# Mutations in a nanobody designed against a Mucilaginibacter response regulator

The target was a response regulator from Mucilaginibacter, possibly a single domain of it.

Target sequence: MKRILVIDDDEDLLEIFSLIFKDAGYNIVTSNHSETAQQIVEIGPDLVILDIRIAGSPQNGGEICSAIKQKFRDAPIPVLLISGETNISDIAFGCGADGFIKKPFDIDSLLTEIKHYFK

Starting nanobody, numbered sequentially along the chain: DVQLQESGGGLVQAGGSLRLSCAASGSILSFYMVGWWRQAPGKEREFVARIFLNTRTELADSVKGRFTISIDSAENTLALQMNRLKPEDTAVYYCFAYNDRRYWGQGTQVTVSS

The two are predicted to dock like this:
Amino acid sequence: MKRILVIDDDEDLLEIFSLIFKDAGYNIVTSNHSETAQQIVEIGPDLVILDIRIAGSPQNGGEICSAIKQKFRDAPIPVLLISGETNISDIAFGCGADGFIKKPFDIDSLLTEIKHYFK
Amino acid sequence: DVQLQESGGGLVQAGGSLRLSCAASGSILSFYMVGWWRQAPGKEREFVARIFLNTRTELADSVKGRFTISIDSAENTLALQMNRLKPEDTAVYYCFAYNDRRYWGQGTQVTVSS
Repeated sequence: MKRILVIDDDEDLLEIFSLIFKDAGYNIVTSNHSETAQQIVEIGPDLVILDIRIAGSPQNGGEICSAIKQKFRDAPIPVLLISGETNISDIAFGCGADGFIKKPFDIDSLLTEIKHYFK
Repeated sequence: DVQLQESGGGLVQAGGSLRLSCAASGSILSFYMVGWWRQAPGKEREFVARIFLNTRTELADSVKGRFTISIDSAENTLALQMNRLKPEDTAVYYCFAYNDRRYWGQGTQVTVSS
């Protein structure tokens, strides 16, 4: 069973992710606070979905993504950024994210896309 | 921008029924969550009922068994059926929709007389 970690301060969105990923057969872990790279190691996710606006700052998500990529350089964990901001592609490139998801997203497209990041 | 417009409010005797409707300018099925909140005078806005992903419904404990929330996809509306109304249900009722942005209607007054 693959584990997905979702980090977003929007409780409604976290509940939506919990519903759709649990139904799809994933182990879902949600957090409404920023997590350090060490905390993410302890969670042990196979994929991280990370909002760039955590605690009111889009740069927090980019910093977390960069820290994850540095921490897991030898055994990389895929990181997808998620945001409603128009510059999400630039932020994803700058922090080394494996991809990005624009809000609002289509649920079925999301479920199909995330499969490409496992293995 | 999405606009939400409520209708169906009014004055009703205790024990009576009302049906609220909310029309959306965009497809209501495109939202991840839609629902109803209410605000009585001098009180904070409170949750009444919501539908997640057009399947999962949640109702506030105070309205369970009396209120029903539904989506009419053919009419592109969100409905709140309110039965066995009590004076405590008196409030302005607001339609709410969420798709990573939050949209509120203007509100419709519901007054329940004893």

All structures and changes in binding reported here were predicted by computation, and none was measured.

## Step 1: D100S

Consider D100S, in CDR3 of the binder. Relative to the starting sequence, the predicted affinity for the target was greatly raised. D100 had lain against target loop residues K103 and P104, without forming a salt bridge to the lysine. The smaller serine kept only the K103 contact. Nearby, binder Y98 gained a hydrogen bond to the backbone of target L13 and lost its contact with target I16.

A carboxylate is costly to remove from water unless it finds a good partner, so a small, neutral hydroxyl may have let CDR3 settle more comfortably. This variant became the parent sequence.

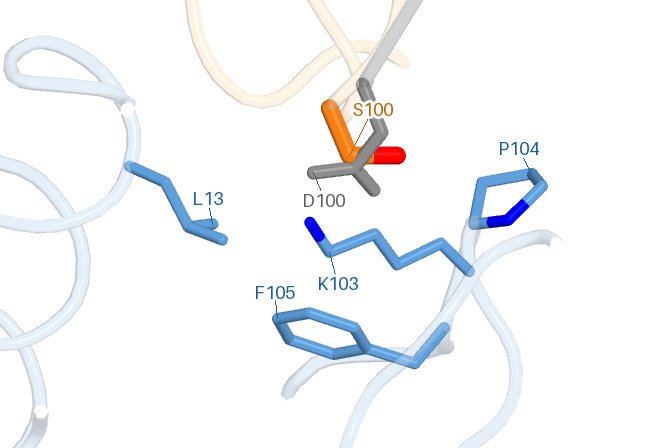
D100S is shown with target L13, K103, P104 and F105, with the old side chain in gray, the new one in orange and target residues in blue. In every panel, a dashed line is a polar contact in that particular model; some don't hold up in repeat predictions, and the text doesn't count them.

## Step 2: F52M and S100R

The reading on F52M with S100R was a large loss in predicted affinity against the parent sequence. Binder F52, in CDR2, had rested on E15, I16 and L19 of a target helix, and S100 on target K103. The variant could not be placed reliably on the target, so its new contacts were unknown.

Methionine replaced a rigid ring with a flexible chain, and arginine brought bulk and positive charge next to a target lysine. Either could have been responsible, and neither was kept.

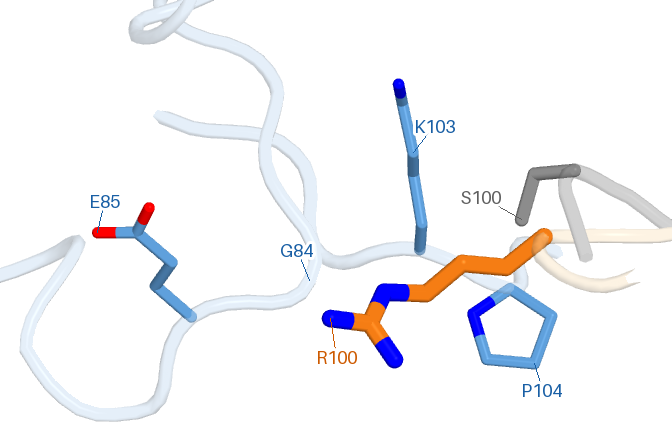
S100R is shown with target G84, E85, K103 and P104.

## Step 3: Y32K

Y32K was evaluated next, and the resulting nanobody was predicted to bind far more loosely than the parent sequence. Y32, in binder CDR1, had nestled among target L13, I16, F105 and I107 and made a hydrogen bond to the F105 backbone. With lysine, no dependable binding geometry emerged.

Tyrosine offers a broad ring to such a nonpolar patch while also supplying a polar group. A slender, charged side chain probably filled the site poorly and resisted burial. Y32 was retained.

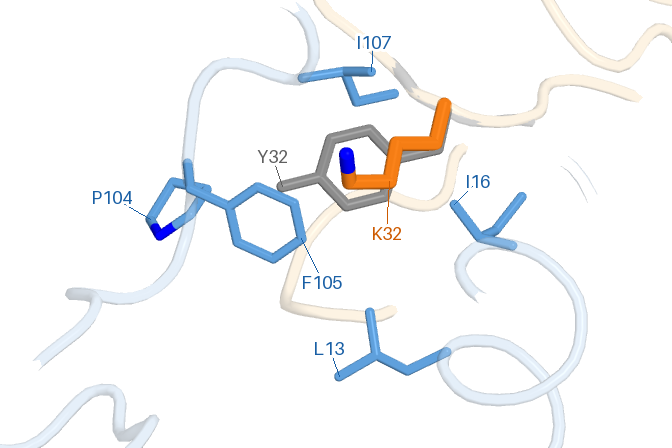
Y32K is shown with target L13, I16, P104, F105 and I107, with the variant laid onto the earlier design's pose.

## Step 4: R102V

With R102V, the predicted affinity was sharply lowered relative to the parent sequence. Binder R102, in CDR3, had formed salt bridges with target D10 and D12. The position of the valine variant on the target was uncertain.

Valine is short and uncharged, and could neither reach nor neutralize these aspartates. The result suggested that charge pairing at this acidic patch helped to anchor the binder, and the arginine stayed.

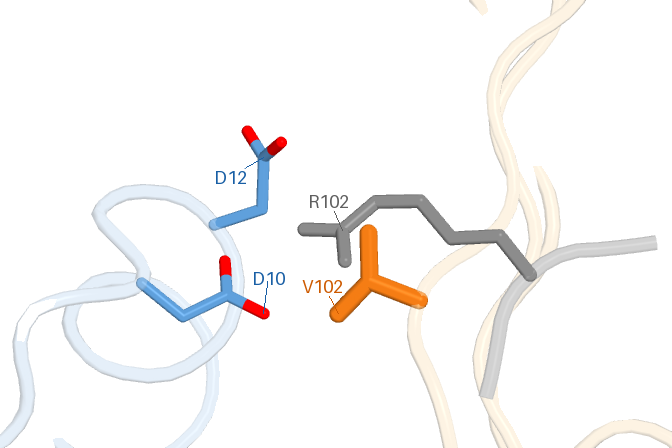
R102V is shown with target D10 and D12.

## Step 5: R50F and S100G

For R50F with S100G, the computed verdict was a steep drop in affinity. In the parent sequence, R50 in CDR2 had formed a salt bridge with target E15, and S100 had touched target K103. The double mutant yielded no trustworthy complex.

Phenylalanine removed a positive charge facing an acidic surface, while glycine removed a side chain and could have loosened CDR3. This step alone could not separate the two effects, and the pair was discarded.

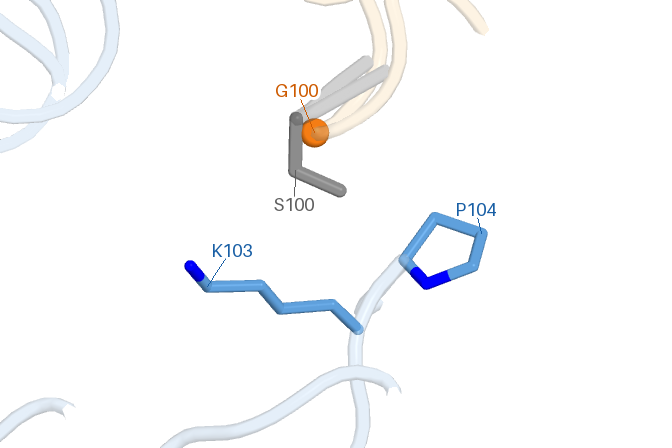
S100G is shown with target K103 and P104, with the variant laid onto the earlier design's pose.

## Step 6: S100G

S100G was then evaluated alone, and gave a much weaker predicted binder than the parent sequence. Glycine only grazed target K103, against which serine had packed. Binder Y98 lost its hydrogen bond to the backbone of target L13, and a salt bridge gained between binder R50 and target D12 did not make up the difference.

The Y98 bond had appeared with serine and vanished with glycine, suggesting that serine helped to hold the loop in a favorable shape. Glycine was thus sufficient for a large predicted loss, which left the role of R50F in step 5 unresolved. S100 was kept.

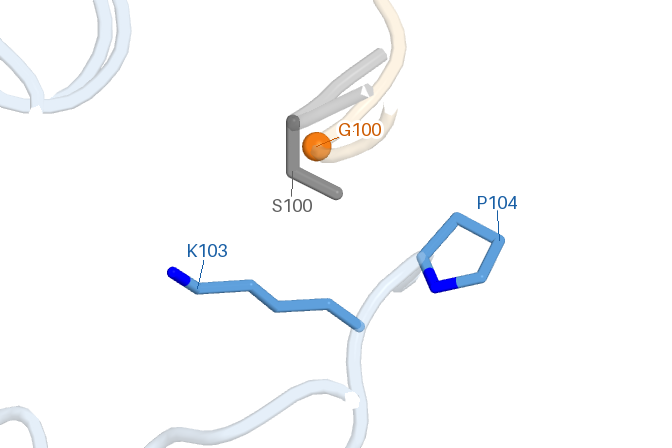
S100G is shown with target K103 and P104.

## Step 7: Y98S and R102S

Consider Y98S together with R102S, both in CDR3. The modelled affinity fell far below that of the parent sequence. Binder Y98 had lain across target D10, D12 and L13, with hydrogen bonds to D10 and the L13 backbone, while R102 had paired with both aspartates. No convincing arrangement of the complex was found for the variant.

Serine retains a hydroxyl but lacks the reach and surface of tyrosine and the charge of arginine. The mutations together probably stripped away much of the hold on the acidic patch, although their separate costs were unknown. Both were rejected.

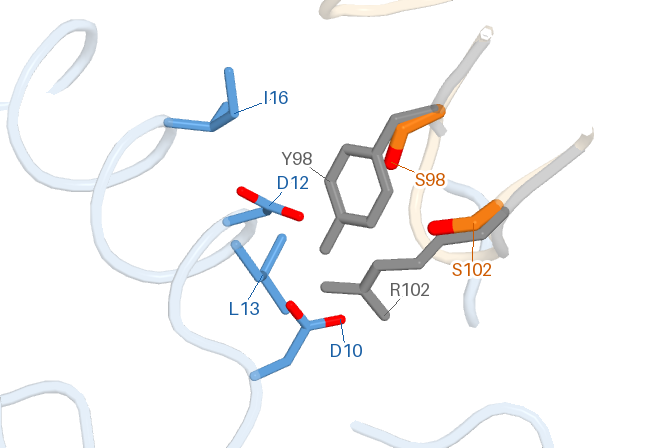
Y98S and R102S are shown with target D10, D12, L13 and I16, with the variant laid onto the earlier design's pose.

## Step 8: N99G and R102H

The assessment of N99G with R102H was a major loss of predicted affinity. Binder N99 had leaned on target P104, and R102 had bridged to target D10 and D12. The variant's binding mode could not be established.

Histidine is shorter than arginine and mostly neutral near physiological pH, making it an unlikely substitute in those salt bridges. That would agree with R102V, but glycine at position 99 may also have disturbed the loop. The parent sequence was unchanged.

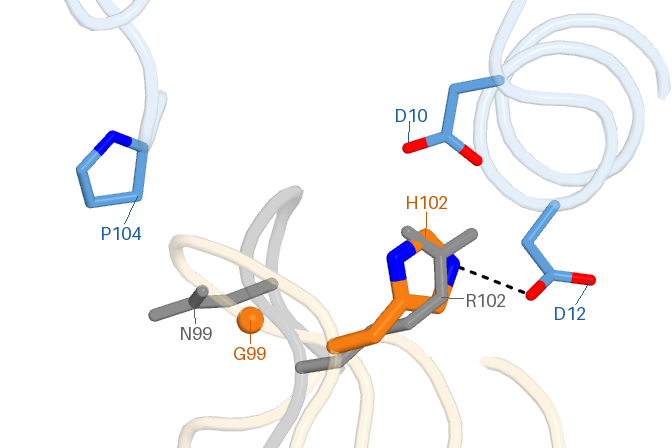
R102H and N99G are shown with target D10, D12 and P104.

## Step 9: Y32H and Y98D

Y32H and Y98D were evaluated together, and the product was expected to bind much less tightly than the parent sequence. Binder Y32 had covered the nonpolar patch around target F105, and Y98 had packed and hydrogen-bonded around target D10 and L13. No reliable model of the new contacts was obtained.

Histidine offered a smaller, more polar ring to the nonpolar patch, and aspartate would have brought negative charge near target D10 and D12. Both were plausible liabilities, and both tyrosines were retained.

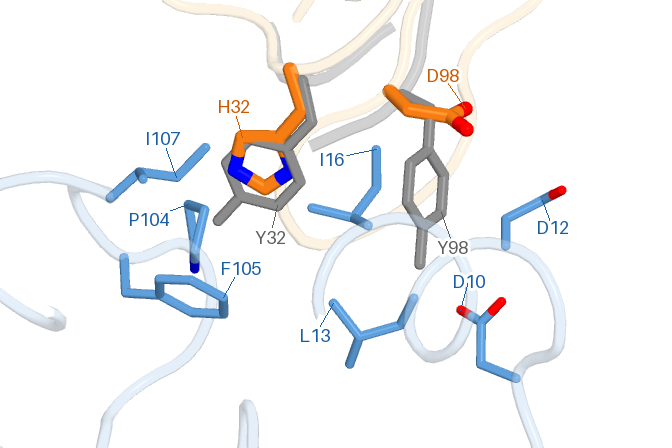
Y32H and Y98D are shown with target D10, D12, L13, I16, P104, F105 and I107, with the variant laid onto the earlier design's pose.

## Step 10: N99V and S100F

With N99V and S100F, the predicted affinity was greatly lowered relative to the parent sequence. Binder N99 and S100 had sat against target P104 and K103, respectively, whereas the variant had no well-defined placement.

Two polar residues had been exchanged for a branched aliphatic one and a large aromatic one. These may have crowded the target loop or reshaped CDR3, but the loss could not be assigned to either. Neither was carried forward.

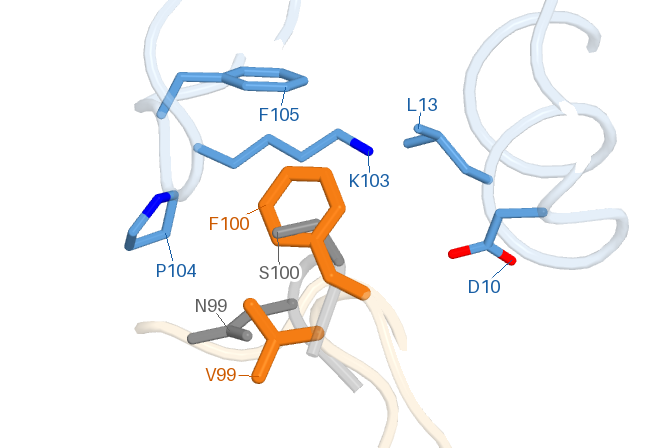
S100F and N99V are shown with target D10, L13, K103, P104 and F105.

## Step 11: S100W

The reading on S100W was a severe decline in computed affinity. Serine had fitted against target K103, but with tryptophan the binder could not be docked with any certainty.

Because this mutation stood alone, it gave more direct evidence that a large ring was unwelcome here, presumably for lack of room. Taken with the aspartate and glycine results, it pointed to a narrow preference for a small, neutral side chain. S100 remained.

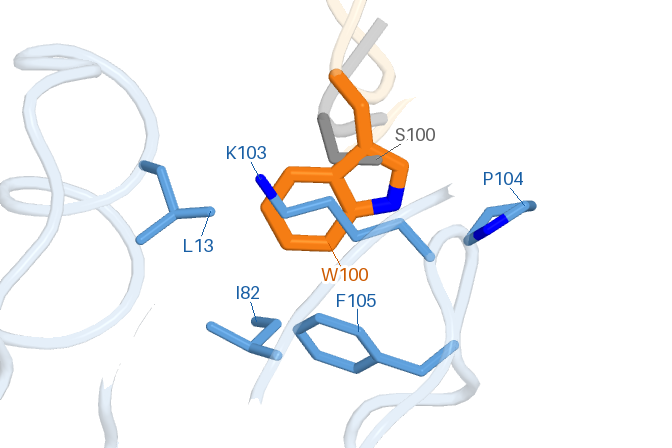
S100W is shown with target L13, I82, K103, P104 and F105.

## Step 12: R50Y

When R50Y was evaluated, the resulting binder was predicted to be far weaker than the parent sequence. Binder R50 had formed a salt bridge with target E15, and the tyrosine variant lacked a credible bound structure.

Tyrosine can donate a hydrogen bond but cannot balance a negative charge. Binder E58 had lain close to target E15 in the starting design, so the arginine may have offset repulsion in this area as well as pairing directly. R50 was kept.

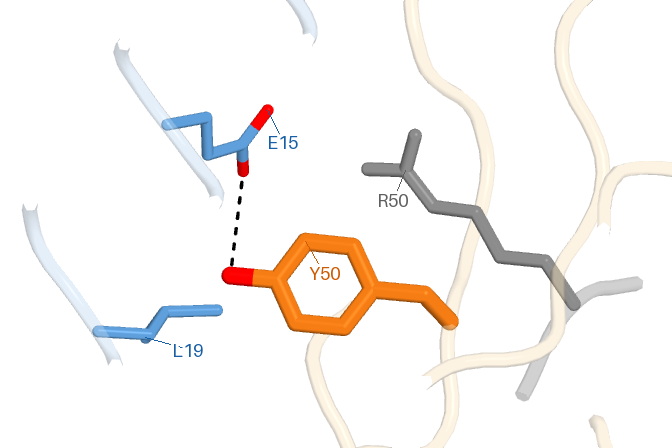
R50Y is shown with target E15 and L19.

## Step 13: L29S and M33I

Consider L29S with M33I, both in CDR1. Relative to the parent sequence, the predicted affinity was raised. Binder position 29 made no lasting target contact as either leucine or serine. M33 had only brushed target D12, whereas I33 packed against both D12 and I16. Meanwhile, binder R50 lost its salt bridge with target E15, and binder F52 lost contact with target I16.

The compact, branched isoleucine plausibly fitted the helix better than a flexible methionine. However, neither mutation was tried alone, and an indirect effect of serine could not be excluded. The gain also suggested that the R50 bridge to E15 was not itself indispensable. Both mutations entered the parent sequence.

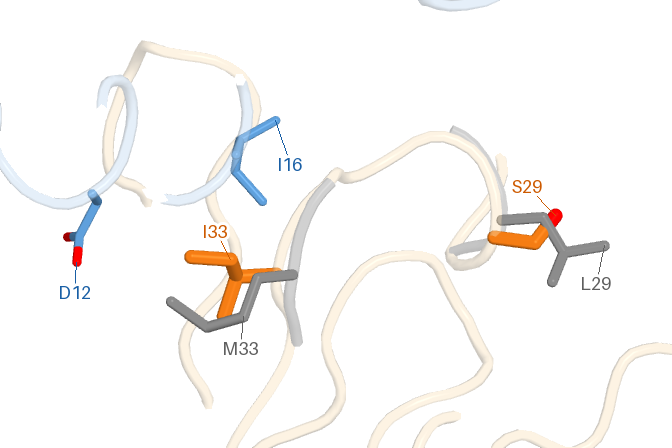
M33I and L29S are shown with target D12 and I16.

## Step 14: N99Y and S100L

For N99Y with S100L, the computed verdict was a large loss of affinity against the updated parent sequence. The contacts of binder N99 with target P104 and of S100 with target K103 gave way to an unresolved binding mode.

Both side chains had grown, as at position 100 in steps 10 and 11. Crowding against the target loop was again a reasonable inference, though the share of each mutation was unknown. The pair was dropped.

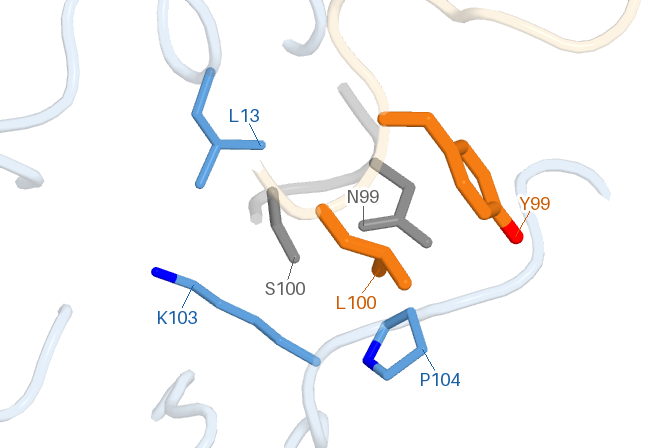
S100L and N99Y are shown with target L13, K103 and P104.

## Step 15: F52L

F52L was evaluated next, and the resulting nanobody was predicted to bind more tightly than the parent sequence. Binder F52 had packed against target E15 and L19, while leucine touched only E15. Binder R50 regained its salt bridge with target E15.

The smaller nonpolar side chain may have made room for this charge pair, at the price of some packing. The result showed that the prediction did not require an aromatic ring here. F52L was carried forward.

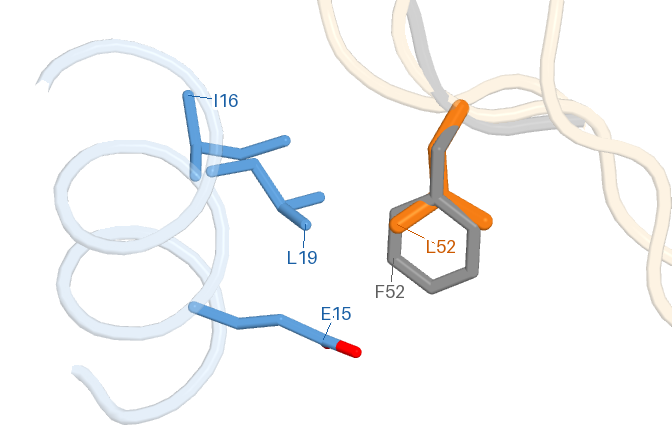
F52L is shown with target E15, I16 and L19.

## Step 16: S30R

With S30R, the predicted affinity was neither appreciably raised nor lowered relative to the parent sequence. Neither serine nor arginine at this CDR1 position made a persistent contact with the target.

Although the target presented several acidic residues, added positive charge apparently offered little without a partner in reach. The mutation was not adopted.

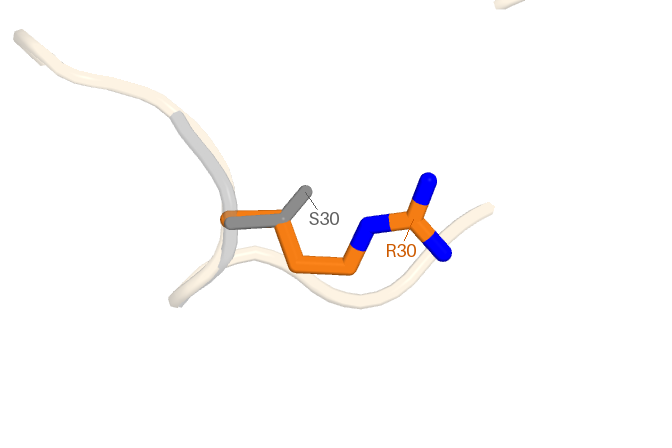
S30R is shown, with no target residue close enough to be drawn.

## Step 17: N99R

The assessment of N99R was a loss in predicted affinity. Arginine lay against target P104, as asparagine had, but other contacts shifted. Binder S100 moved from target K103 to P104, binder R102 added packing against target D12, and binder L53 in CDR2 lost contact with target I20.

The new charge found no salt bridge, and the longer side chain may have nudged the binder out of its preferred seating. The contacts did not single out a cause. N99 was retained.

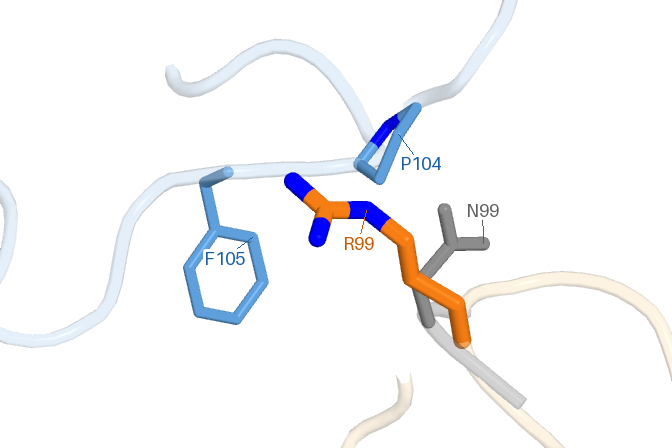
N99R is shown with target P104 and F105.

## Step 18: Y32M

Y32M was evaluated, and it gave a far looser predicted binder than the parent sequence. Methionine still touched target I16 and F105, but lacked the tyrosine's contact with target I107 and its hydrogen bond to the F105 backbone. Binder N99 also lost target P104, while binder L52 gained contact with target L19.

Nonpolar character alone therefore seemed insufficient. Together with Y32K, this suggested that the site favored the shape and hydrogen bonding of tyrosine, which was kept.

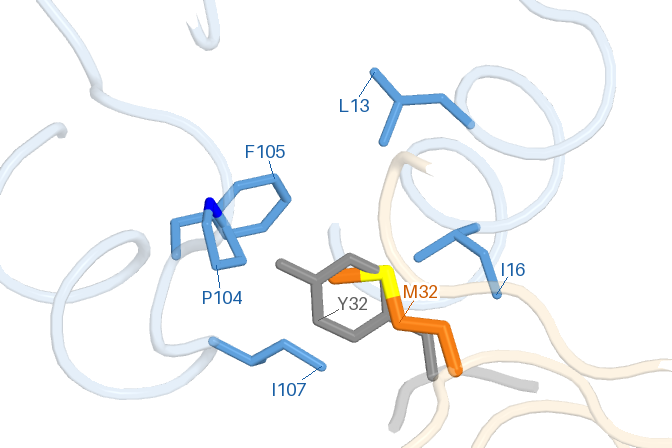
Y32M is shown with target L13, I16, P104, F105 and I107.

## The final design

The best design was that of step 15, carrying L29S, M33I, F52L and D100S. It was predicted to bind far more tightly than the starting nanobody, and its interface was modelled with confidence.

Final sequence: DVQLQESGGGLVQAGGSLRLSCAASGSISSFYIVGWWRQAPGKEREFVARILLNTRTELADSVKGRFTISIDSAENTLALQMNRLKPEDTAVYYCFAYNSRRYWGQGTQVTVSS

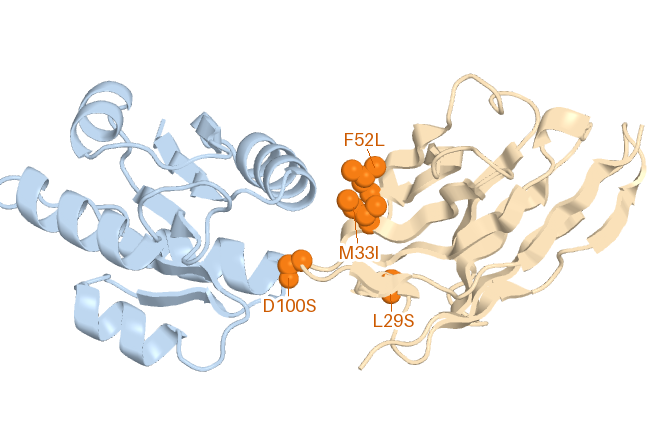
The whole final complex is shown with the target in pale blue, the binder in pale orange and the side chains that differ from the start as orange spheres.

## What the predictions favored for this target

The predictions favored a binder that covered the target's nonpolar surface while matching the acidic residues beside it. Tyrosine was preferred at binder position 32, where it spanned target I16, F105 and I107 and bonded to the F105 backbone. Aliphatic side chains lined the target helix, with binder I33 on D12 and I16, L52 on E15, and L53 on I16, L19 and I20. Of these, only L52 was tested alone.

On the acidic side, the models favored arginine at binder position 102, opposite target D10 and D12, and at position 50, near target E15. Binder Y98 added packing and hydrogen bonds around target D10 and L13, although it was only ever replaced alongside another mutation. Against the target loop at K103 and P104, the preferred binder residues were serine at position 100 and the modestly sized asparagine at 99.

The predictions argued against removing either arginine or replacing Y32 with a flexible chain. They also disfavored aspartate, glycine or a bulky ring at position 100, and arginine at 99. Positive charge added away from any partner brought no predicted benefit.